# Minibinder design review: a Seohaeicola NYN domain-containing protein

Target, the NYN domain-containing protein from Seohaeicola: MNAATGFARIRQDLAVAVLVDGENICADHAGQIGKAAEALGPVGVRRVYGNVARLAAWEAIAGFTPVHVAAAKNSADLRLTVDAMDLFLRAGYRHFLLASSDGDFTHLATYLRDNGAHVAGLGAERASLAFRAACHAFTTCDAAPLPVAPQTARSRTEKRVVAMLRAAGDSGLCLSQIGHRMLNEHGTSSSSLPERSWHGYLAARPHLFRCDPRGSTARVRL

Starting binder: MTEEEIEDILARRLRVSRKLARFLVRVFLKLRASIKKEIGDDSTDEEQVEYFVRQFNRFRRER

Modelled complex:
């Protein structure tokens, strides 16, 4: 007996699997994702992966199935990867739309493409060149909007970065130094931040931090 | 532990082809830092691979 009522009779080799990394793709892009997917063919599944808090806005979006994973880091990536493999190997899907801005799915896209699937990507302009190159087609969207930081009180994380930069003085610190120290000294990874990156986190708080323009040598100061 | 050793373990433990195991080594290596953070920075390579295998099988719901 099938566990899924309403199972559609779609030729699976024509069906499109839409897999969205909800940890870094905002629900505002659901329309763009839907349009890109429909251009590929009839959509068989639409899934968005992330922890409960990150997927709250997706619950209002018709057609996308939230797949909740624990807050443990990279659980969403692994679950999406396992689902893609299951859809390809067991369900016979041959068309995939992978939506992510991190580029973490380069190897998944390469594996699927090398094995005869059509793989389209969607993500922010800053998605890695490797991920974009692994896809047959890539649609650029704006970066996921970052939440506006609370403006009334410093969080524990803000206080710790402020103290770190105060100790560093006028020379400031580069993003990698901040990330390394925050993880090692306080257990705070960039993936736990609302912005999911130290650059995004610090740039969203210009009343506290002066950030150099983006670049490999960018530094941050009070 | 070498990537070839990890590949061999994944092929056997997950009962997948060598081609698929080679891809899964890439996934494991990408996630390795997060796995260490989850199970301990002092974890061995073997413990990290075992964690990956358990998580993979949990998500597969395979026998």
């Amino acid at each position: 007996m099938n566990a899924a009522t309403g199972f559609a009779r779609i030729r699976q080799d024509l069906a499109v699997a839409v897999l969205v990394d909800g940890e870094n793709i905002c629900a505002d892009h659901a329309g763009q994702i839907g349009k890109a997917a429909e251009a590929l063919g009839p959509v068989g599944v639409r899934r968005v992966y992330g922890n409960v808090a990150r997927l709250a806005a997706w619950e209002a979006i018709a057609g996308f199935t939230p797949v909740h994973v624990a807050a443990a880091k990279n659980s969403a990536d692994l679950r999406l990867t396992v689902d893609a493999m299951d859809l390809f190997l067991r369900a016979g899907y041959r068309h995939f739309l992978l939506a992510s801005s991190d580029g973490d799915f380069t190897h998944l896209a390469t594996y699927l493409r090398d094995n005869g699937a059509h793989v389209a990507g969607l993500g922010a302009e800053r998605a890695s060149l490797a991920f974009r190159a692994a896809c047959h087609a890539f649609t650029t969207c704006d970066a996921a909007p970052l939440p506006v930081a609370p403006q009334t009180a410093r969080s524990r994380t803000e206080k710790r970065v402020v103290a770190m930069l105060r100790a560093a003085g006028d020379s400031g610190l580069c993003l990698s130094q901040i990330g390394h120290r925050m993880l090692n000294e306080h257990g705070t990874s960039s993936s736990s931040l609302p912005e999911r990156s130290w650059h995004g986190y610090l740039a969203a708080r210009p009343h506290l931090f002066r950030c150099d323009p983006r670049g490999s040598t960018a530094r941050v100061r009070l | 532990m070498t990537e070839e050793e990890i590949e061999d373990i994944l092929a056997r433990r997950l009962r997948v082809s060598r081609k698929l195991a080679r891809f899964l080594v890439r996934v494991f290596l990408k996630l390795r830092a997060s796995i260490k953070k989850e199970i301990g920075d002092d974890s061995t390579d073997e413990e990290q691979v075992e964690y990956f295998v358990r998580q993979f099988n949990r998500f597969r719901r395979e026998r």

All structures and outcomes here are model predictions, not experimental measurements.

## The hydrophobic face around target L78 and M85

The first candidate is L20I+F59D. Binder L20, in helix 2, rests on target M85 and Y111, while F59, in helix 3, covers target L78, R79 and V82. With both swaps, the modelled complex seems more loosely bound, so the starting binder remains the working design. No reliable pose emerges. Aspartate probably suits the greasy L78 and V82 poorly, though L20I may share the blame.

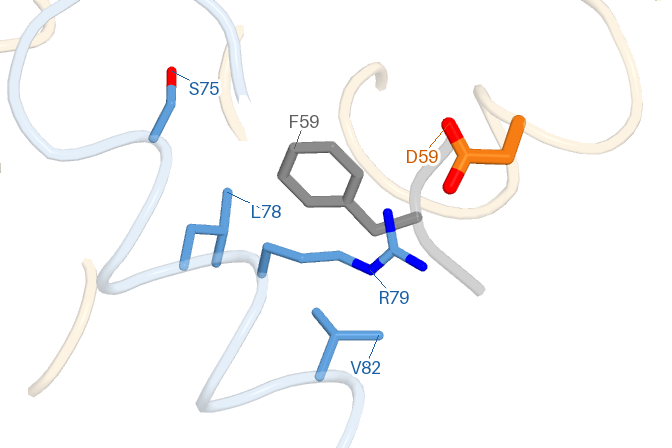
F59D overlaid on the earlier pose near target L78, R79 and V82, with the old side chain gray, the new one orange and target residues blue. In every panel, a dashed line is a polar contact in that particular model; the discussion ignores those that don't recur across predictions.

F52L changes a helix 3 ring that lies against target L78. It yields a binder predicted to grip less firmly than the working design, and is dropped. The pose becomes uncertain. Leucine is still hydrophobic, so the ring's size or shape probably matters.

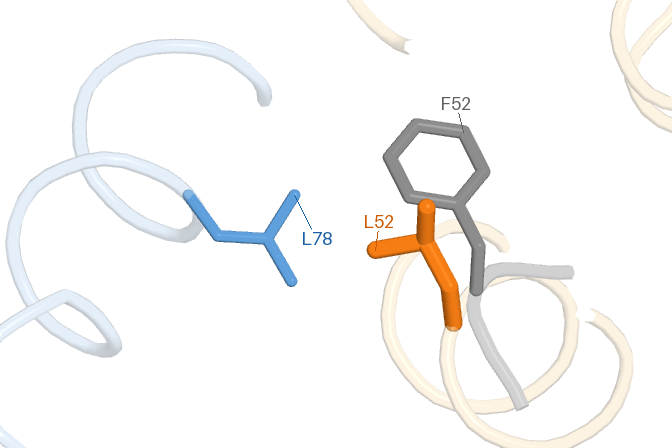
F52L beside target L78.

K30E+L31V alters neighbours in helix 2. Binder K30 forms a salt bridge with target D77 and a hydrogen bond to the D104 backbone, and L31 touches target N74 and L78. Carrying both, the binder is expected to attach less firmly, and neither is kept. The model cannot place it with confidence. Glutamate may be repelled by the two aspartates, and valine may fall short of L78.

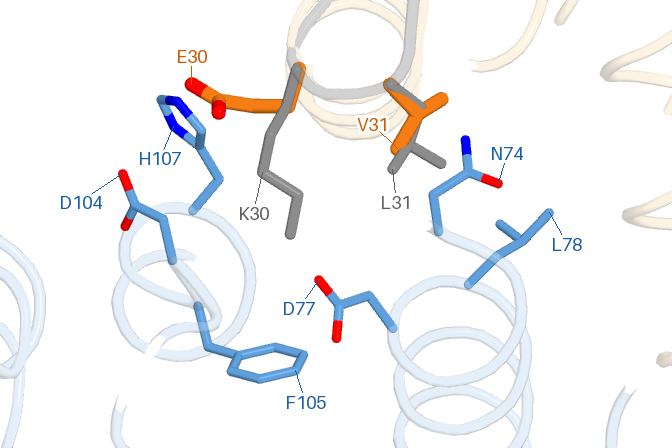
K30E+L31V near target N74, D77, L78 and D104.

L24I+F59W pairs a helix 2 residue that grazes target M85 with the ring over target L78, R79 and V82. Per the model, binding moves sharply downward, and both swaps are discarded. There is no dependable pose to inspect. Tryptophan may be too bulky, or the β-branched isoleucine may disturb the helix.

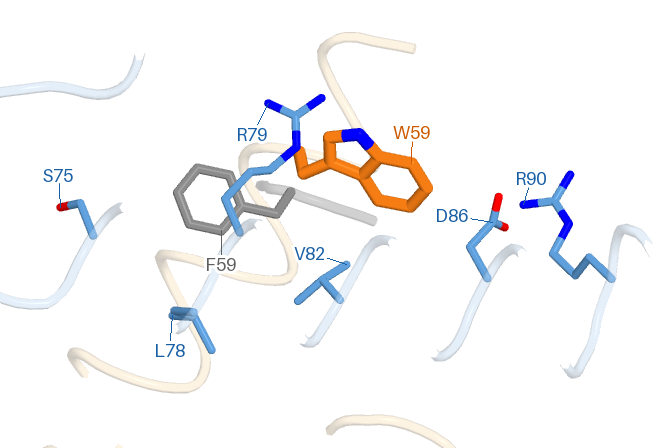
F59W overlaid on the earlier pose near target L78, R79 and V82.

F23I replaces a helix 2 ring nestled among target T81, M85, H107, L108 and Y111. The predicted consequence is greatly weakened binding, so F23 stays. No convincing pose forms. Isoleucine branches right beside the backbone, a shape that may fit this pocket badly.

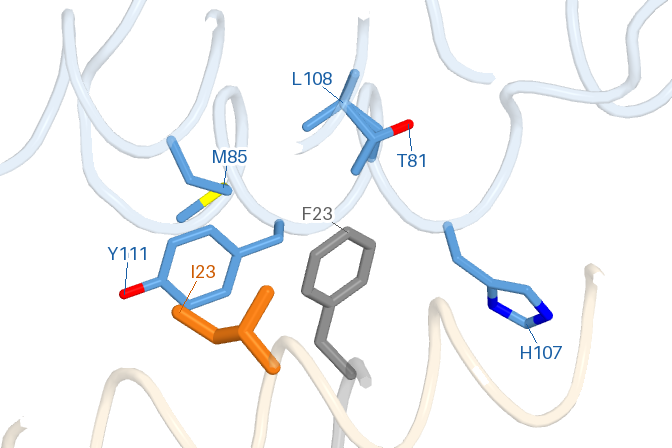
F23I among target T81, M85, H107, L108 and Y111.

## The polar rim

In S34G+Q55M, the helix 2 serine touches target K73 and hydrogen-bonds to N74, and the helix 3 glutamine brushes target L78. With the pair, the modelled complex seems about as tightly bound, and the working design is unchanged. G34 makes no lasting contact, while M55 settles against L78. The swaps could each be neutral or could cancel.

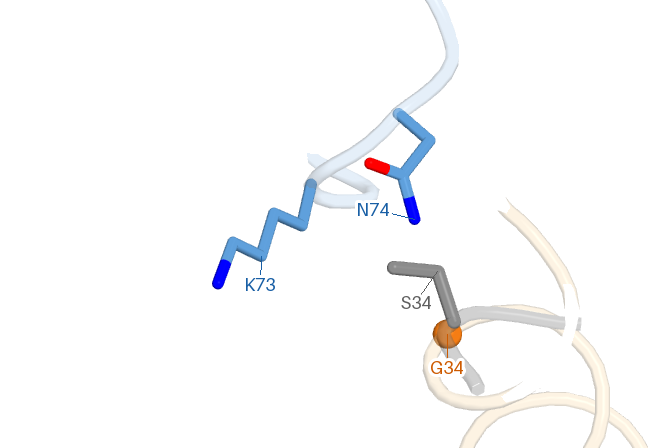
S34G beside target K73 and N74.

E62D shortens a helix 3 residue that has no persistent contact with the target. The resulting binder is predicted to grip less firmly and is set aside. Its pose is unreliable, and the contacts do not explain why. Aspartate's weaker preference for helices is one possibility.

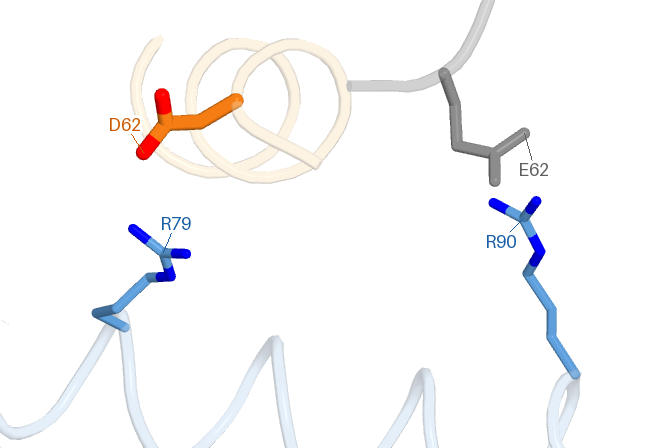
E62D overlaid on the earlier pose near target R79 and R90.

S34G now comes alone, again removing the serine that meets target K73 and N74. Carrying it, the binder is expected to attach more firmly, and this becomes the working design. Glycine forms no steady contact, so the benefit may be room for helix 2 to settle beside the target loop. By inference, Q55M offset that benefit earlier.

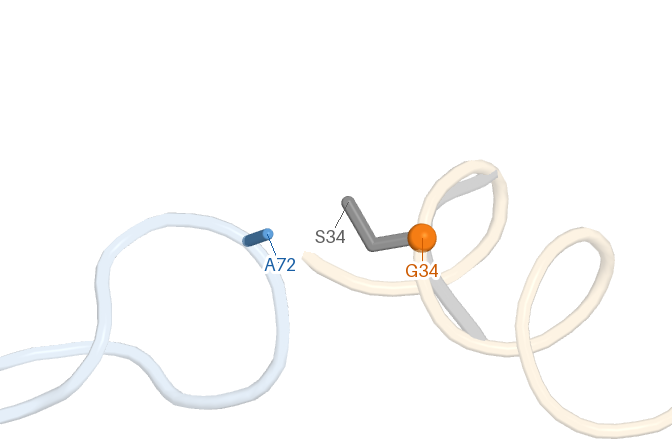
S34G near target A72, with the old binder overlaid on the new pose.

R26K changes a helix 2 residue leaning on target H107. Per the model, binding moves upward, and the swap is carried forward. K26 keeps the H107 contact, while binder K30 loses its salt bridge with target D77. These contacts leave the gain unexplained.

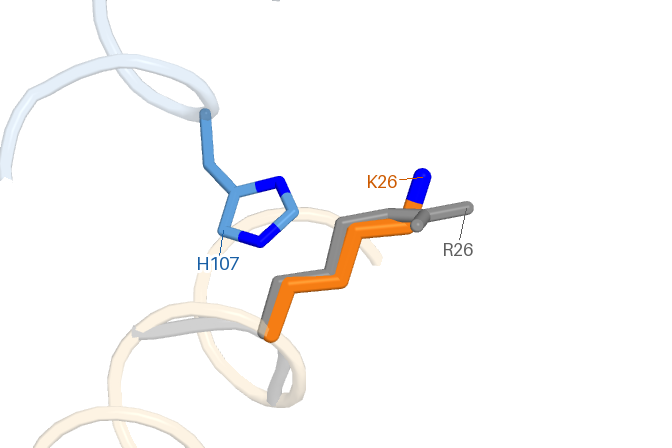
R26K beside target H107, with the old binder overlaid on the new pose.

## The target's H107 pocket and A72–N74 loop

F23L+L31M revisits the ring in the pocket around target H107 and Y111, along with the leucine on target N74 and L78. The predicted consequence is greatly strengthened binding, and both swaps join the working design. L23 keeps the pocket contacts except M85, and M31 adds target S75. Binder V27 now meets target L78, Y51 meets A72, and K30 gains a backbone hydrogen bond with N74. Binder K19 and L24 leave target N115 and M85, respectively.

The binder appears to reseat toward the loop. Leucine branches farther out than isoleucine and may fit where it did not, but neither swap can be credited alone.

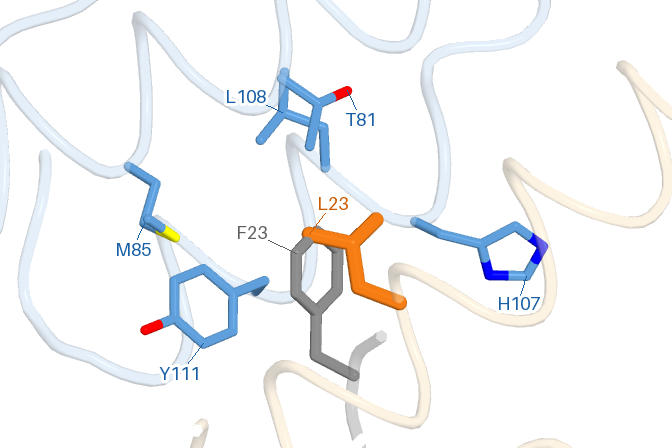
F23L among target T81, M85, H107, L108 and Y111.

G34L+E38L changes two helix 2 residues that skim target A72, with G34 also near K73. With these swaps, the modelled complex seems much more loosely bound, and both are dropped. No trustworthy pose remains. Crowding at 34 would agree with glycine's advantage over serine, although E38L may contribute.

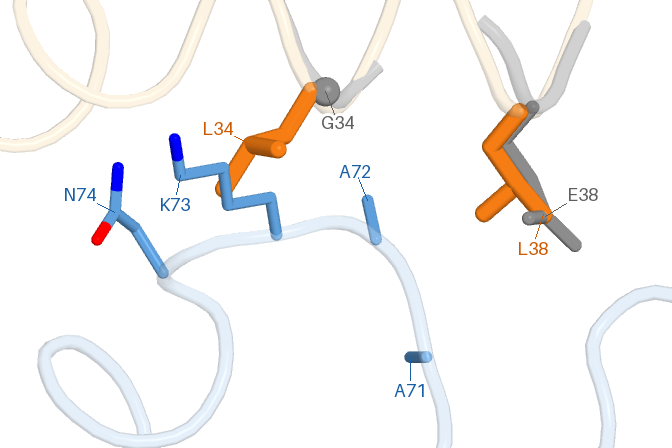
G34L+E38L overlaid on the earlier pose near target A71, A72, K73 and N74.

E38D+F56L combines that same glutamate by target A72 with a helix 3 ring spanning target L78, V82 and M85. This yields a binder predicted to grip far less firmly, so the working design stands. The pose is again uncertain. Losing the ring's broad hydrophobic surface is a plausible cause, but both candidates that change E38 fare badly, so it may matter too.

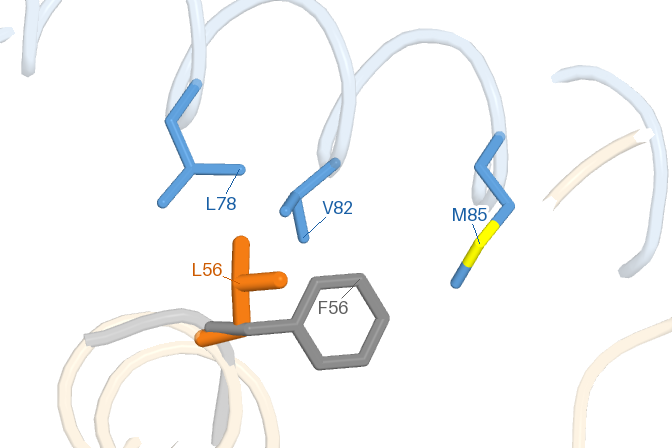
F56L overlaid on the earlier pose near target L78, V82 and M85.

## Contacts at Y111, L78 and D86 of the target

K19M replaces a helix 2 lysine lying against target Y111. Carrying it, the binder is expected to attach with about equal firmness, and the swap is not adopted. M19 keeps the Y111 contact, suggesting that the positive charge adds little.

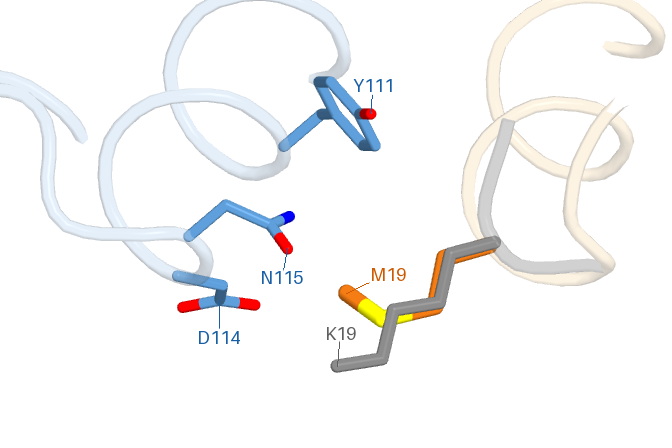
K19M near target Y111, D114 and N115.

I35W+Q55V alters two marginal contacts: helix 2 residue I35 with target A72, and Q55 with target A71 and L78. Per the model, binding moves downward, and neither swap is kept. V55 rests on L78, but W35 finds no stable partner. Binder M31 loses target S75 and Y51 loses A72, so the pair may unsettle the fit at the loop.

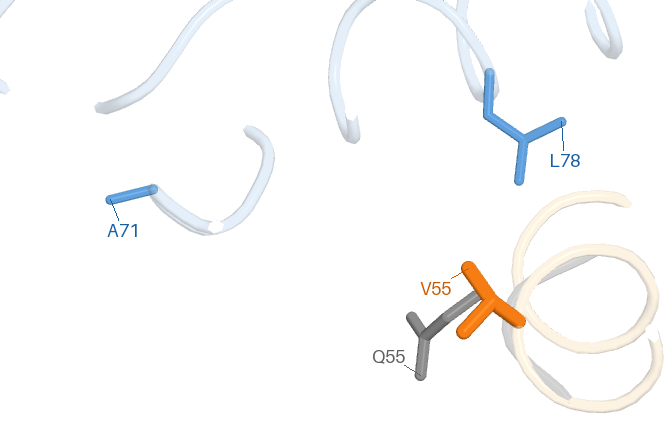
Q55V near target A71 and L78.

Y51H+F56Y changes two helix 3 rings, the first on target A72 and the second on target L78, V82 and M85. The predicted consequence is weakened binding, and the pair is dropped. H51 loses steady contact, and Y56 keeps only V82 and M85. Binder R60 gains target V82, while M31 loses S75. Both new rings are more polar, which may suit these nonpolar partners less well.

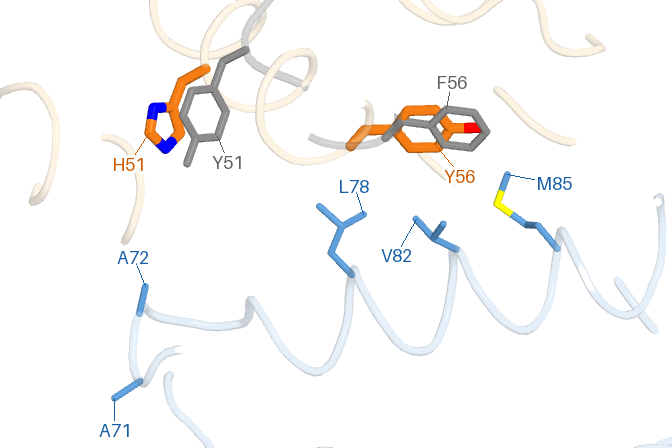
Y51H+F56Y near target A72, L78, V82 and M85.

In K19S+R63A, the lysine touches target Y111, and the binder's terminal arginine forms a salt bridge with target D86 while lying close to R90. With both swaps, the modelled complex seems more tightly bound, and this becomes the working design. S19 still touches Y111, and A63 touches D86 without the bridge. Relieving repulsion from R90 may outweigh that loss, though S19 could also help.

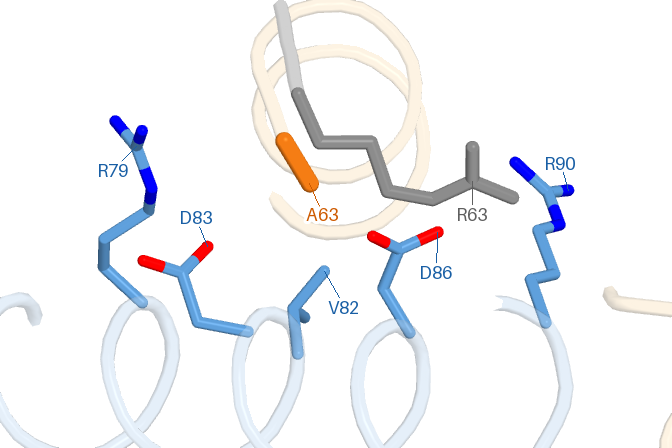
R63A near target R79, D83, D86 and R90.

M31K replaces the methionine lying across target N74, S75 and L78. It yields a binder predicted to grip less firmly, so M31 stays. K31 retains only L78, and binder K30 loses its backbone hydrogen bond with target N74 and its salt bridge and packing with D104. A charge at 31 probably fits poorly and pulls its neighbour out of place.

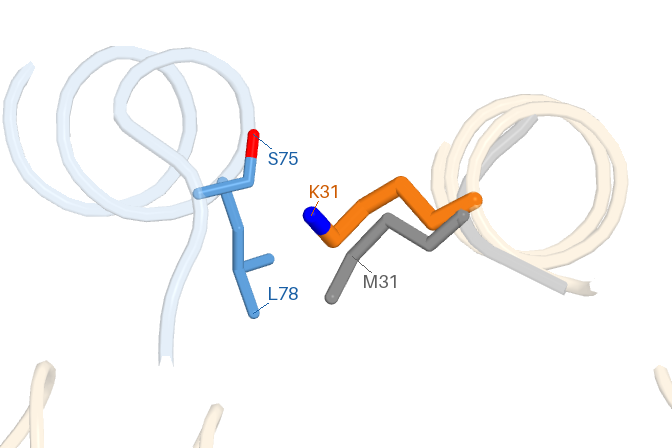
M31K near target S75 and L78, with the old binder overlaid on the new pose.

## What this target wants

The best design carries K19S+F23L+R26K+L31M+S34G+R63A. It has a confidently modelled interface and is predicted to bind far better than the starting binder.

Final binder: MTEEEIEDILARRLRVSRSLARLLVKVFLKMRAGIKKEIGDDSTDEEQVEYFVRQFNRFRREA

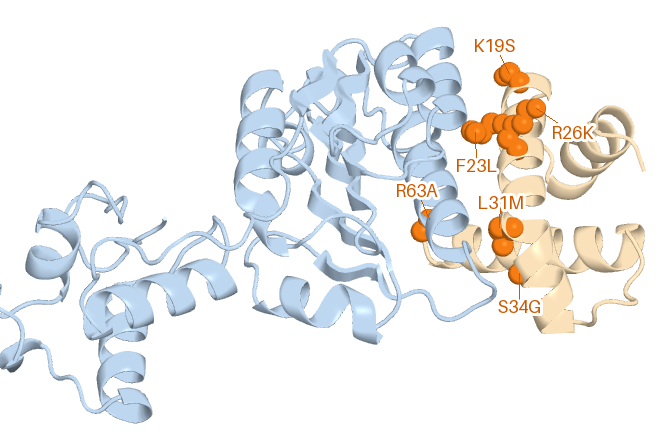
The final complex, with the target pale blue, the binder pale orange and the side chains that differ from the start as orange spheres.

The predictions favor hydrophobic cover over target L78, V82 and M85, supplied by binder L20, V27, M31 and the phenylalanines at 52, 56 and 59. Every candidate replacing one of those rings scores as a weaker predicted binder, though only F52L is tested alone. Leucine at 23, in the pocket of target T81, H107, L108 and Y111, is favored together with a flexible, uncharged methionine at 31.

Around that core, the predictions favor glycine at 34 beside the target loop, tyrosine at 51 on target A72, and lysine at 26 on H107. Binder K30 pairs with target D77 and D104 in the final model, and E62 with R79, so both are worth keeping. Small residues at 19 and 63 are favored as a pair.

The clearest things to avoid are isoleucine at 23, lysine at 31, leucine at 52 and aspartate at 62. Paired swaps also caution against an acid at 30, bulk at 34 or 35, and changes at 38. Added contact with target L78 from position 55 comes with no predicted gain in either pairing tried.